Interviewer: A phenylalanine juts from a strand of our target, a eukaryotic NifU N-terminal domain protein associated with iron-sulfur cluster assembly.

The target is: RLYHENVIDHYENPRNVGAMDKNAKDVGTGLVGAPACGDVMKLQIQVDENGTIVDSKFKTFGCGSAIASSSVATEWLKGKSVEDCLKIKNTDIASHLKLPPVKLHCSMLAEDAIKAAISDYKRKQ

The starting minibinder is: SEEEEDENLEKEFKKILKSLKKLLKKMKRKGKKGKEVKQLEKILEVFEKYSFDPDNPNAKEMVEILKEFKDFYEDVVKNA

Modelled complex:
Amino acid sequence: RLYHENVIDHYENPRNVGAMDKNAKDVGTGLVGAPACGDVMKLQIQVDENGTIVDSKFKTFGCGSAIASSSVATEWLKGKSVEDCLKIKNTDIASHLKLPPVKLHCSMLAEDAIKAAISDYKRKQ
Amino acid sequence: SEEEEDENLEKEFKKILKSLKKLLKKMKRKGKKGKEVKQLEKILEVFEKYSFDPDNPNAKEMVEILKEFKDFYEDVVKNA
């Protein structure tokens, strides 16, 4: 087995692939890249009036670890407050996926995307 | 035809990449510093190293993502 079963699951069955209207006031968009991995990611969040993530979507170009990290991140965001989403760490994602050290940049990309999406959302408020 | 679609896709990739480089220069001239500039520099580094290959099954998705990035950074420059 070349990858952990969680990577294979999220790579073959990615959750929350798609897009939202970047111009909507309740949508935050994060665009990030990791040159070391050759990955780019767009991650979007939709936030309700109480500051809770009600939906999240992603599009990722890159390796399977990057796609899996994006998939895990978008699942974990749903139902959390914006403040609690900032507590999600790349190490939590990497641990869940059992990523080898050379792939840690993929989980870091997902953490950075979350922060960027939240920053964009807050700017619109 | 597929061959015409592949050639148009590569032309579009190169065009969008040039546009993003121009947007980066505009952001720097407007005195933008910090995270937005660094993020676009990283994104451009990924795509500048990308060897466009019509046999790559993800080529259309990559160009679509690039279009979305261009549209986003155009708004960043306009609203700065």

How do they meet?

Designer: The binder's second and third helices cover the target's Leu31, Pro35, Val40 and that ring, Phe61. All structures and outcomes here are inferred from computational prediction, not measured. Each mutant is compared with the template, the best design so far.

Interviewer: On the binder, Met62, against target Phe61, goes to Leu, and Ala80, off the interface, to Gln. Would this outcompete the starting design?

Designer: Plausibly yes, and it becomes the template. Leu62 keeps the Phe61 contact, while Gln80 makes no lasting one. A less flexible hydrophobic side chain may sit better on the ring, though the replacements aren't separated.

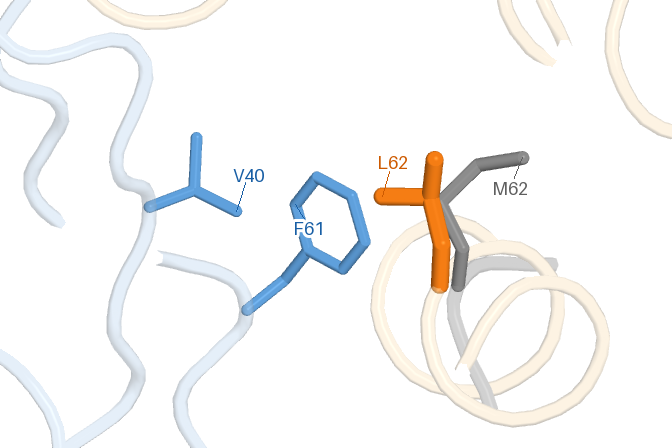
Met62 to Leu beside target Val40 and Phe61, with old side chains gray, new ones orange and target residues blue. These views use one predicted model apiece and draw its polar contacts as dashes; the description keeps to bonds found in a majority of the models.

Interviewer: Binder Ile65 lies on target Lys59, Thr60 and Phe61, and binder Glu68 pairs with target Lys42 and Lys59. Summarise the consequence of Ile65 to Leu and Glu68 to Asp, with the noncontacting Val76 to Tyr.

Designer: Enhanced predicted binding, so all three join the template. Leu65 keeps Lys59 and Thr60, the shorter Asp68 pairs only with target Lys42, and Tyr76 stays clear. Binder Ile43 regains target Val40, hinting at reseated helices, but the contacts don't single out a cause.

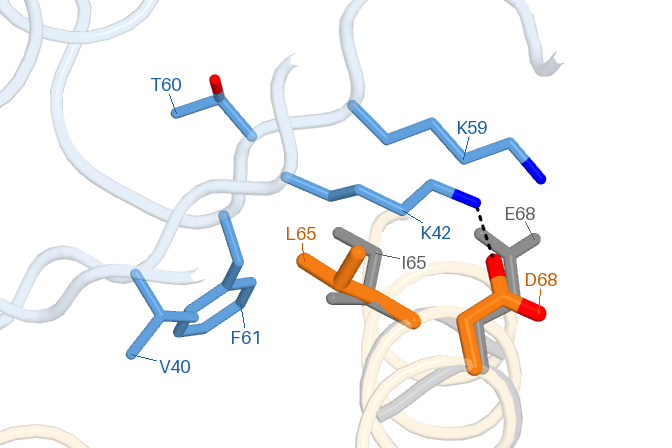
Ile65 to Leu and Glu68 to Asp near target Val40, Lys42, Lys59, Thr60 and Phe61.

Interviewer: Binder Glu45, on target Pro35, goes to Lys, and Asp68, paired with target Lys42, to Ala. Should this bind worse?

Designer: No, it is predicted to bind about the same, and the template stays. Lys45 still meets Pro35, while Ala68 only grazes the lysine. That salt bridge seems dispensable, perhaps because water competes for exposed charges.

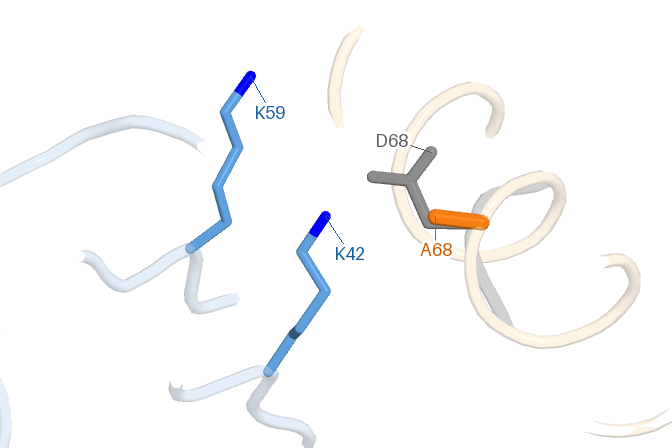
Asp68 to Ala near target Lys42 and Lys59.

Interviewer: Take binder Glu45 to Trp, Val46 to Ile and Tyr73 to Leu. Both Glu45 and Val46 touch target Pro35, Val46 also touches Gly38 and Val40, and Tyr73 rests on Leu31. Would this beat the template?

Designer: No, it would plausibly lose badly. No reliable complex emerges, so new contacts are unknown. Added bulk near Pro35 or the missing ring over Leu31 could be responsible.

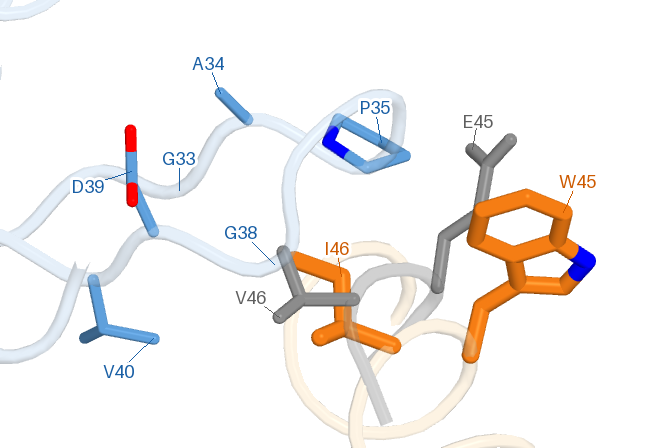
Val46 to Ile and Glu45 to Trp near target Gly33, Ala34, Pro35, Gly38, Asp39 and Val40.

Interviewer: What follows from binder Leu65 to Ala, Asp71 to Gly and Tyr73 to His? The originals meet target Lys59 and Thr60, Lys22 faintly, and Leu31, respectively.

Designer: Greatly reduced predicted binding, with no dependable placement. Alanine removes packing surface, glycine tends to loosen helices, and histidine is a more polar partner for leucine. Any of these might contribute.

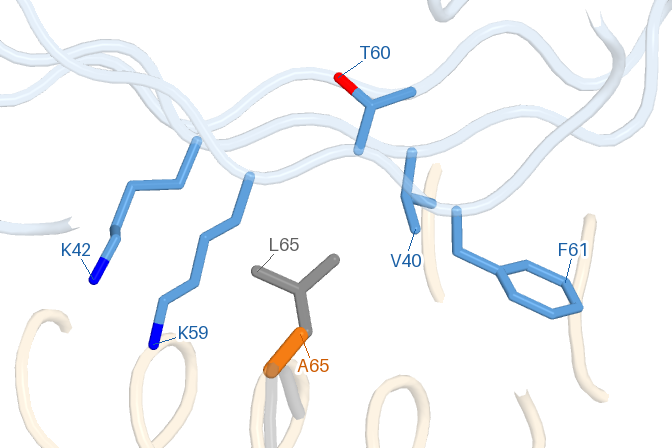
Leu65 to Ala, overlaid on the earlier design's pose, near target Val40, Lys42, Lys59, Thr60 and Phe61.

Interviewer: Binder Lys42 touches target Gly33 and Pro35, Phe47 touches Val40, and Leu62 touches Phe61. Should Lys42 to Leu, Phe47 to Leu and Leu62 to Glu weaken binding?

Designer: Yes, the prediction is worse than the template. Leu42 keeps only Pro35, Leu47 switches to Phe61, and binder Glu36 loses its salt bridge to target Arg123. Glu62 still meets Phe61, but a carboxylate probably suits that oily ring poorly.

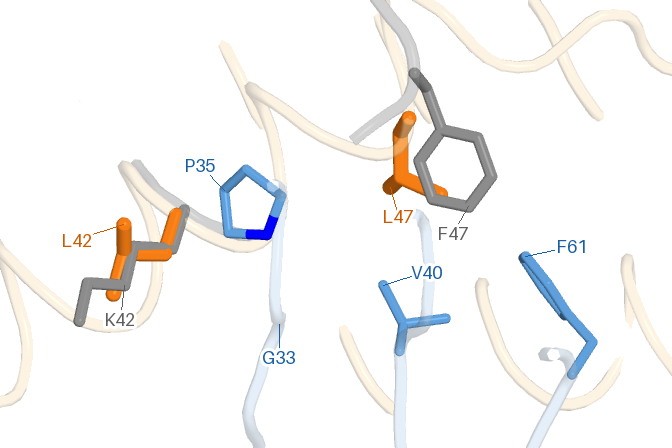
Lys42 to Leu and Phe47 to Leu near target Gly33, Pro35, Val40 and Phe61.

Interviewer: Now binder Leu65, on target Lys59 and Thr60, goes to Phe, and Phe72, on target Thr29, Leu31 and Asp120, to Tyr. Would this outcompete the template?

Designer: No, it is expected to fall far behind. Phe65 reaches target Val40, Met41, Lys59 and Phe61, but Tyr72 retains only Leu31, and binder Tyr73 loses Leu31. The larger residue at 65 may lever the helix out of position.

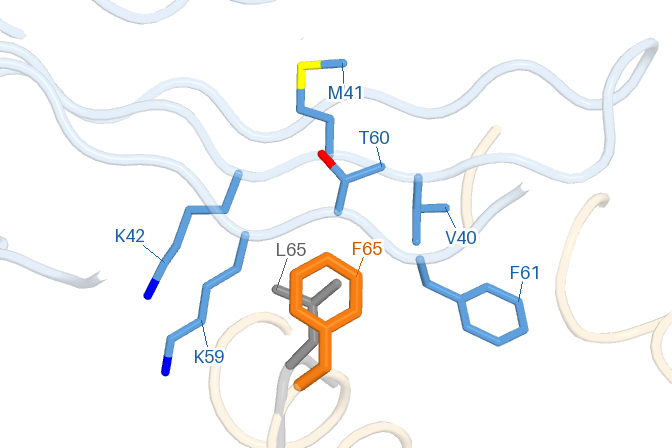
Leu65 to Phe among target Val40, Met41, Lys42, Lys59, Thr60 and Phe61.

Interviewer: Summarise binder Lys42 to Glu with Ile43 to Lys. The lysine touches target Gly33 and Pro35, and the isoleucine Leu31, Val32 and Val40.

Designer: Sharply reduced binding in the model, with no trustworthy pose. Burying a charge in that hydrophobic patch is probably costly, although the charge reversal at 42 could also matter.

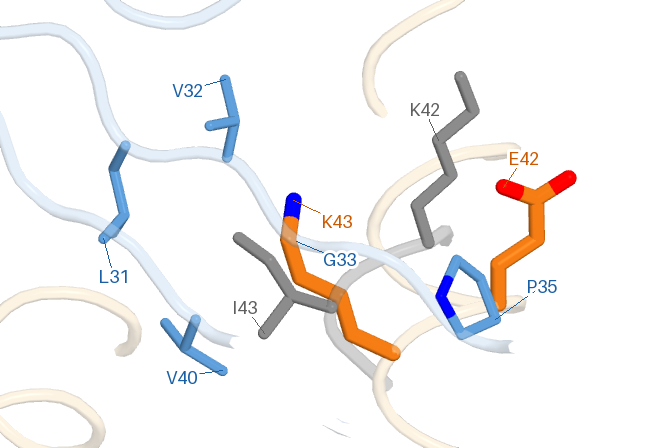
Ile43 to Lys and Lys42 to Glu near target Leu31, Val32, Gly33, Pro35 and Val40.

Interviewer: Binder Asp68, paired with target Lys42, goes to Glu. Phe72, on target Thr29, Leu31 and Asp120, goes to Tyr, and the noncontacting Val77 to Ile. Should this bind worse?

Designer: No, about equally by prediction, so the template stands. Glu68 pairs with target Lys42 and Lys59, and Tyr72 keeps the old packing while hydrogen bonding to Asp120 and Arg123. Extra polar contacts bring no evident gain, but tyrosine can fit, which casts suspicion on Phe65 earlier.

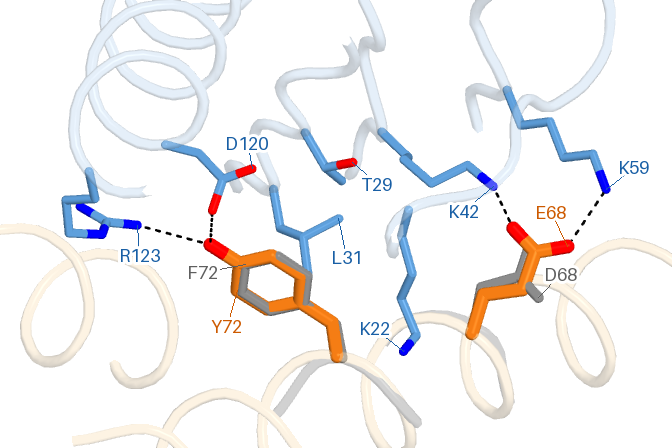
Phe72 to Tyr and Asp68 to Glu near target Lys22, Thr29, Leu31, Lys42, Lys59, Asp120 and Arg123.

Interviewer: Would binder Lys42 to Phe and Leu62 to Phe beat the template? The lysine meets target Gly33 and Pro35, the leucine Phe61.

Designer: No, it would plausibly lose by a wide margin. The model finds no convincing arrangement. Either rigid ring may be too bulky for its spot.

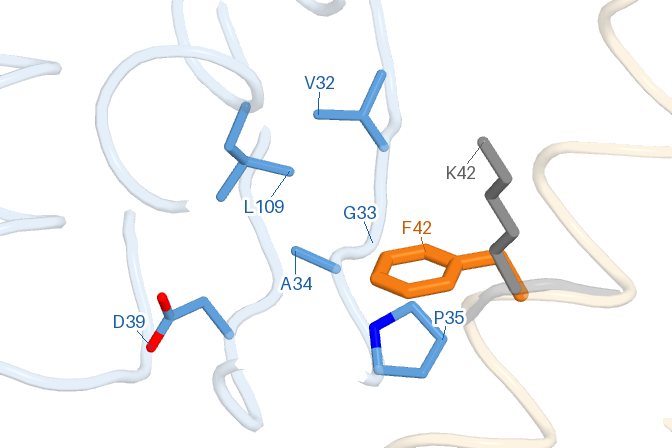
Lys42 to Phe, overlaid on the earlier design's pose, near target Val32, Gly33, Ala34, Pro35, Asp39 and Leu109.

Interviewer: What about binder Ile43 to Val, Val46 to Ala and Leu62 to Gln? Together the originals cover target Leu31, Val32, Pro35, Gly38, Val40 and Phe61.

Designer: Much weaker predicted binding, and the placement is uncertain. Each replacement removes hydrophobic surface, so the central packing probably becomes too sparse.

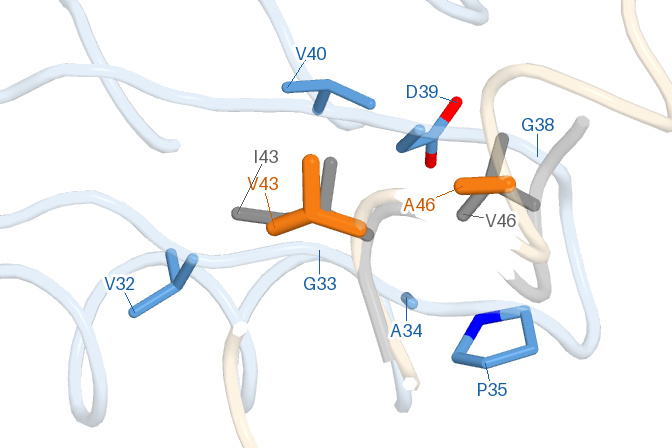
Val46 to Ala and Ile43 to Val near target Val32, Gly33, Ala34, Pro35, Gly38, Asp39 and Val40.

Interviewer: Binder Phe72, on target Thr29, Leu31 and Asp120, goes to Trp, and Tyr73, on Leu31, to Ser. Should this bind worse?

Designer: Yes, far worse in the prediction. Trp72 touches only Leu31, Ser73 makes no lasting contact, and binder Phe69 loses target Val40 and Met41. The helix seems to slip, whether from added bulk or lost support.

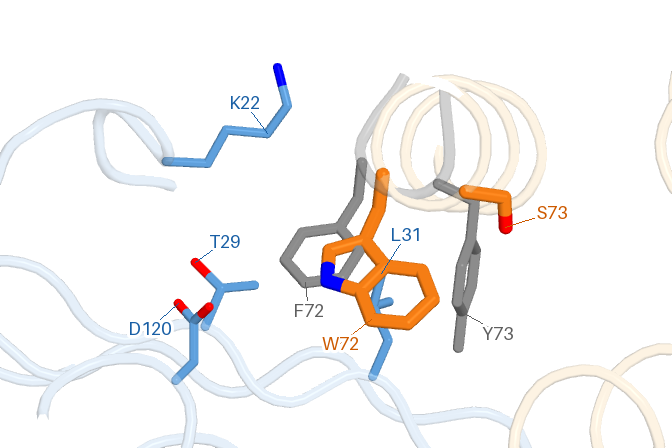
Phe72 to Trp and Tyr73 to Ser near target Lys22, Thr29, Leu31 and Asp120.

Interviewer: Consider binder Ile43 to Val, Val46 to Trp and Phe69 to Trp. All three originals touch target Val40, with Val46 also on Pro35 and Gly38, and Phe69 on Leu31 and Met41. Would this outcompete the template?

Designer: No, it is predicted to lose heavily, without a credible pose. Tryptophans may overfill this close-packed centre, though the shortened residue 43 is also a suspect.

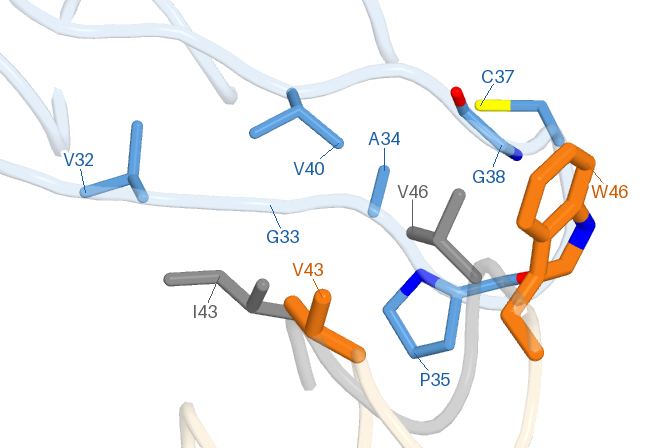
Val46 to Trp and Ile43 to Val near target Val32, Gly33, Ala34, Pro35, Cys37, Gly38 and Val40.

Interviewer: Summarise binder Glu2 to Ser, off the interface, with Phe72 to Trp, where the ring meets target Thr29, Leu31 and Asp120.

Designer: Enhanced predicted binding, and both enter the template. Trp72 keeps those contacts and reaches target Lys22, while binder Phe47 gains Phe61. The broader ring is a plausible cause, though Ser2 accompanies it. Since tryptophan fits here, Ser73 probably explains the earlier loss.

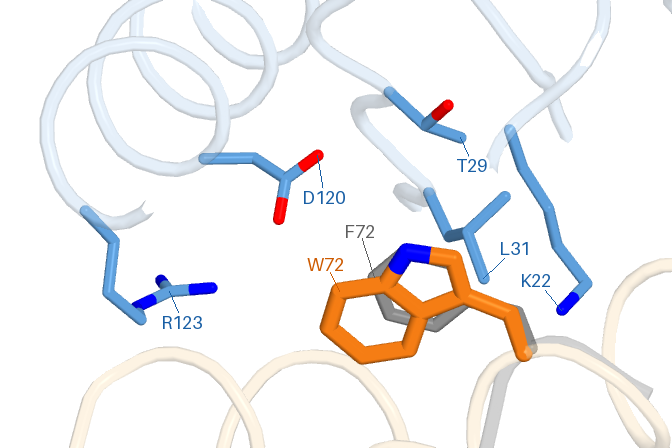
Phe72 to Trp near target Lys22, Thr29, Leu31, Asp120 and Arg123.

Interviewer: Binder Gln39 touches target Val32 and hydrogen bonds to the Gly33 backbone, while Tyr73 rests on Leu31. Should Gln39 to Phe with Tyr73 to Met bind worse?

Designer: Yes, it is expected to be far worse, and no reliable complex forms in the model. Phenylalanine cannot make that hydrogen bond, and flexible methionine may cover Leu31 less well than a ring.

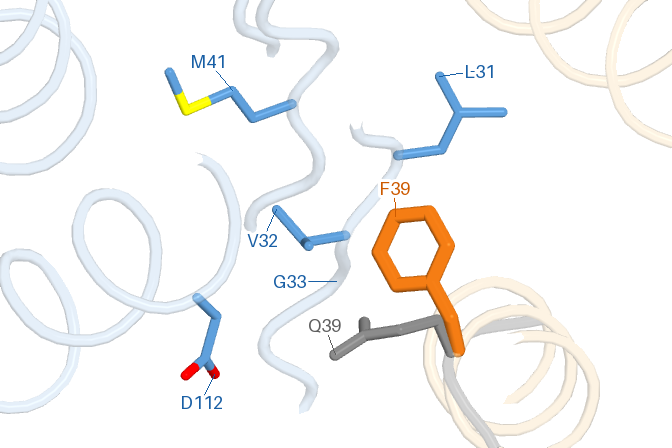
Gln39 to Phe, overlaid on the earlier design's pose, near target Leu31, Val32, Gly33, Met41 and Asp112.

Interviewer: Would binder Val37 to Ile, with Lys42 to Asn, beat the template? The valine has no lasting contact, and the lysine meets target Gly33 and Pro35.

Designer: Plausibly not; they look evenly matched, so the template stays. Asn42 keeps both contacts and Ile37 remains uninvolved. A positive charge seems unnecessary at 42.

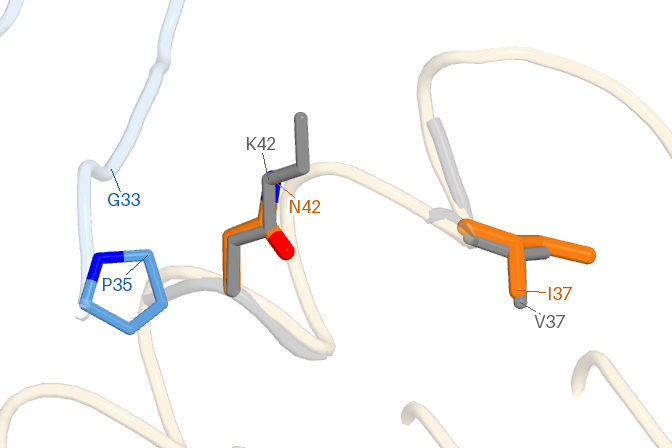
Lys42 to Asn and Val37 to Ile, with target Gly33 and Pro35.

Interviewer: Which design is best overall?

Designer: The template carrying Ser2, Leu62, Leu65, Asp68, Trp72, Tyr76 and Gln80. It has a confidently modelled interface and is predicted to bind far better than the start.

Its sequence is: SSEEEDENLEKEFKKILKSLKKLLKKMKRKGKKGKEVKQLEKILEVFEKYSFDPDNPNAKELVELLKDFKDWYEDYVKNQ

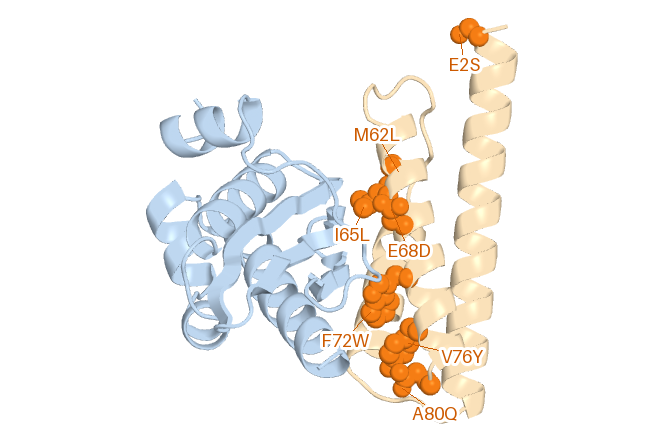
The final complex, with the target pale blue, the binder pale orange and side chains differing from the start as orange spheres.

Interviewer: What does this target want from a binder?

Designer: The predictions favor closely fitted hydrophobic packing: binder Ile43, Val46, Phe47 and Phe69 around target Val40, Leu62 on Phe61, and Leu65 along Lys59 and Thr60. Over target Leu31 they favor a broad aromatic at binder position 72 with Tyr73 beside it; every mutant lacking that tyrosine fares far worse, though each carries other replacements. At the rim, keep binder Gln39 for its backbone hydrogen bond. Binder position 42 accepts Lys or Asn, and the charges at 45 and 68 look negotiable. Avoid charged or polar residues at 43 and 62, shrinking the central side chains, and crowding large rings into 42, 46, 62 or 65.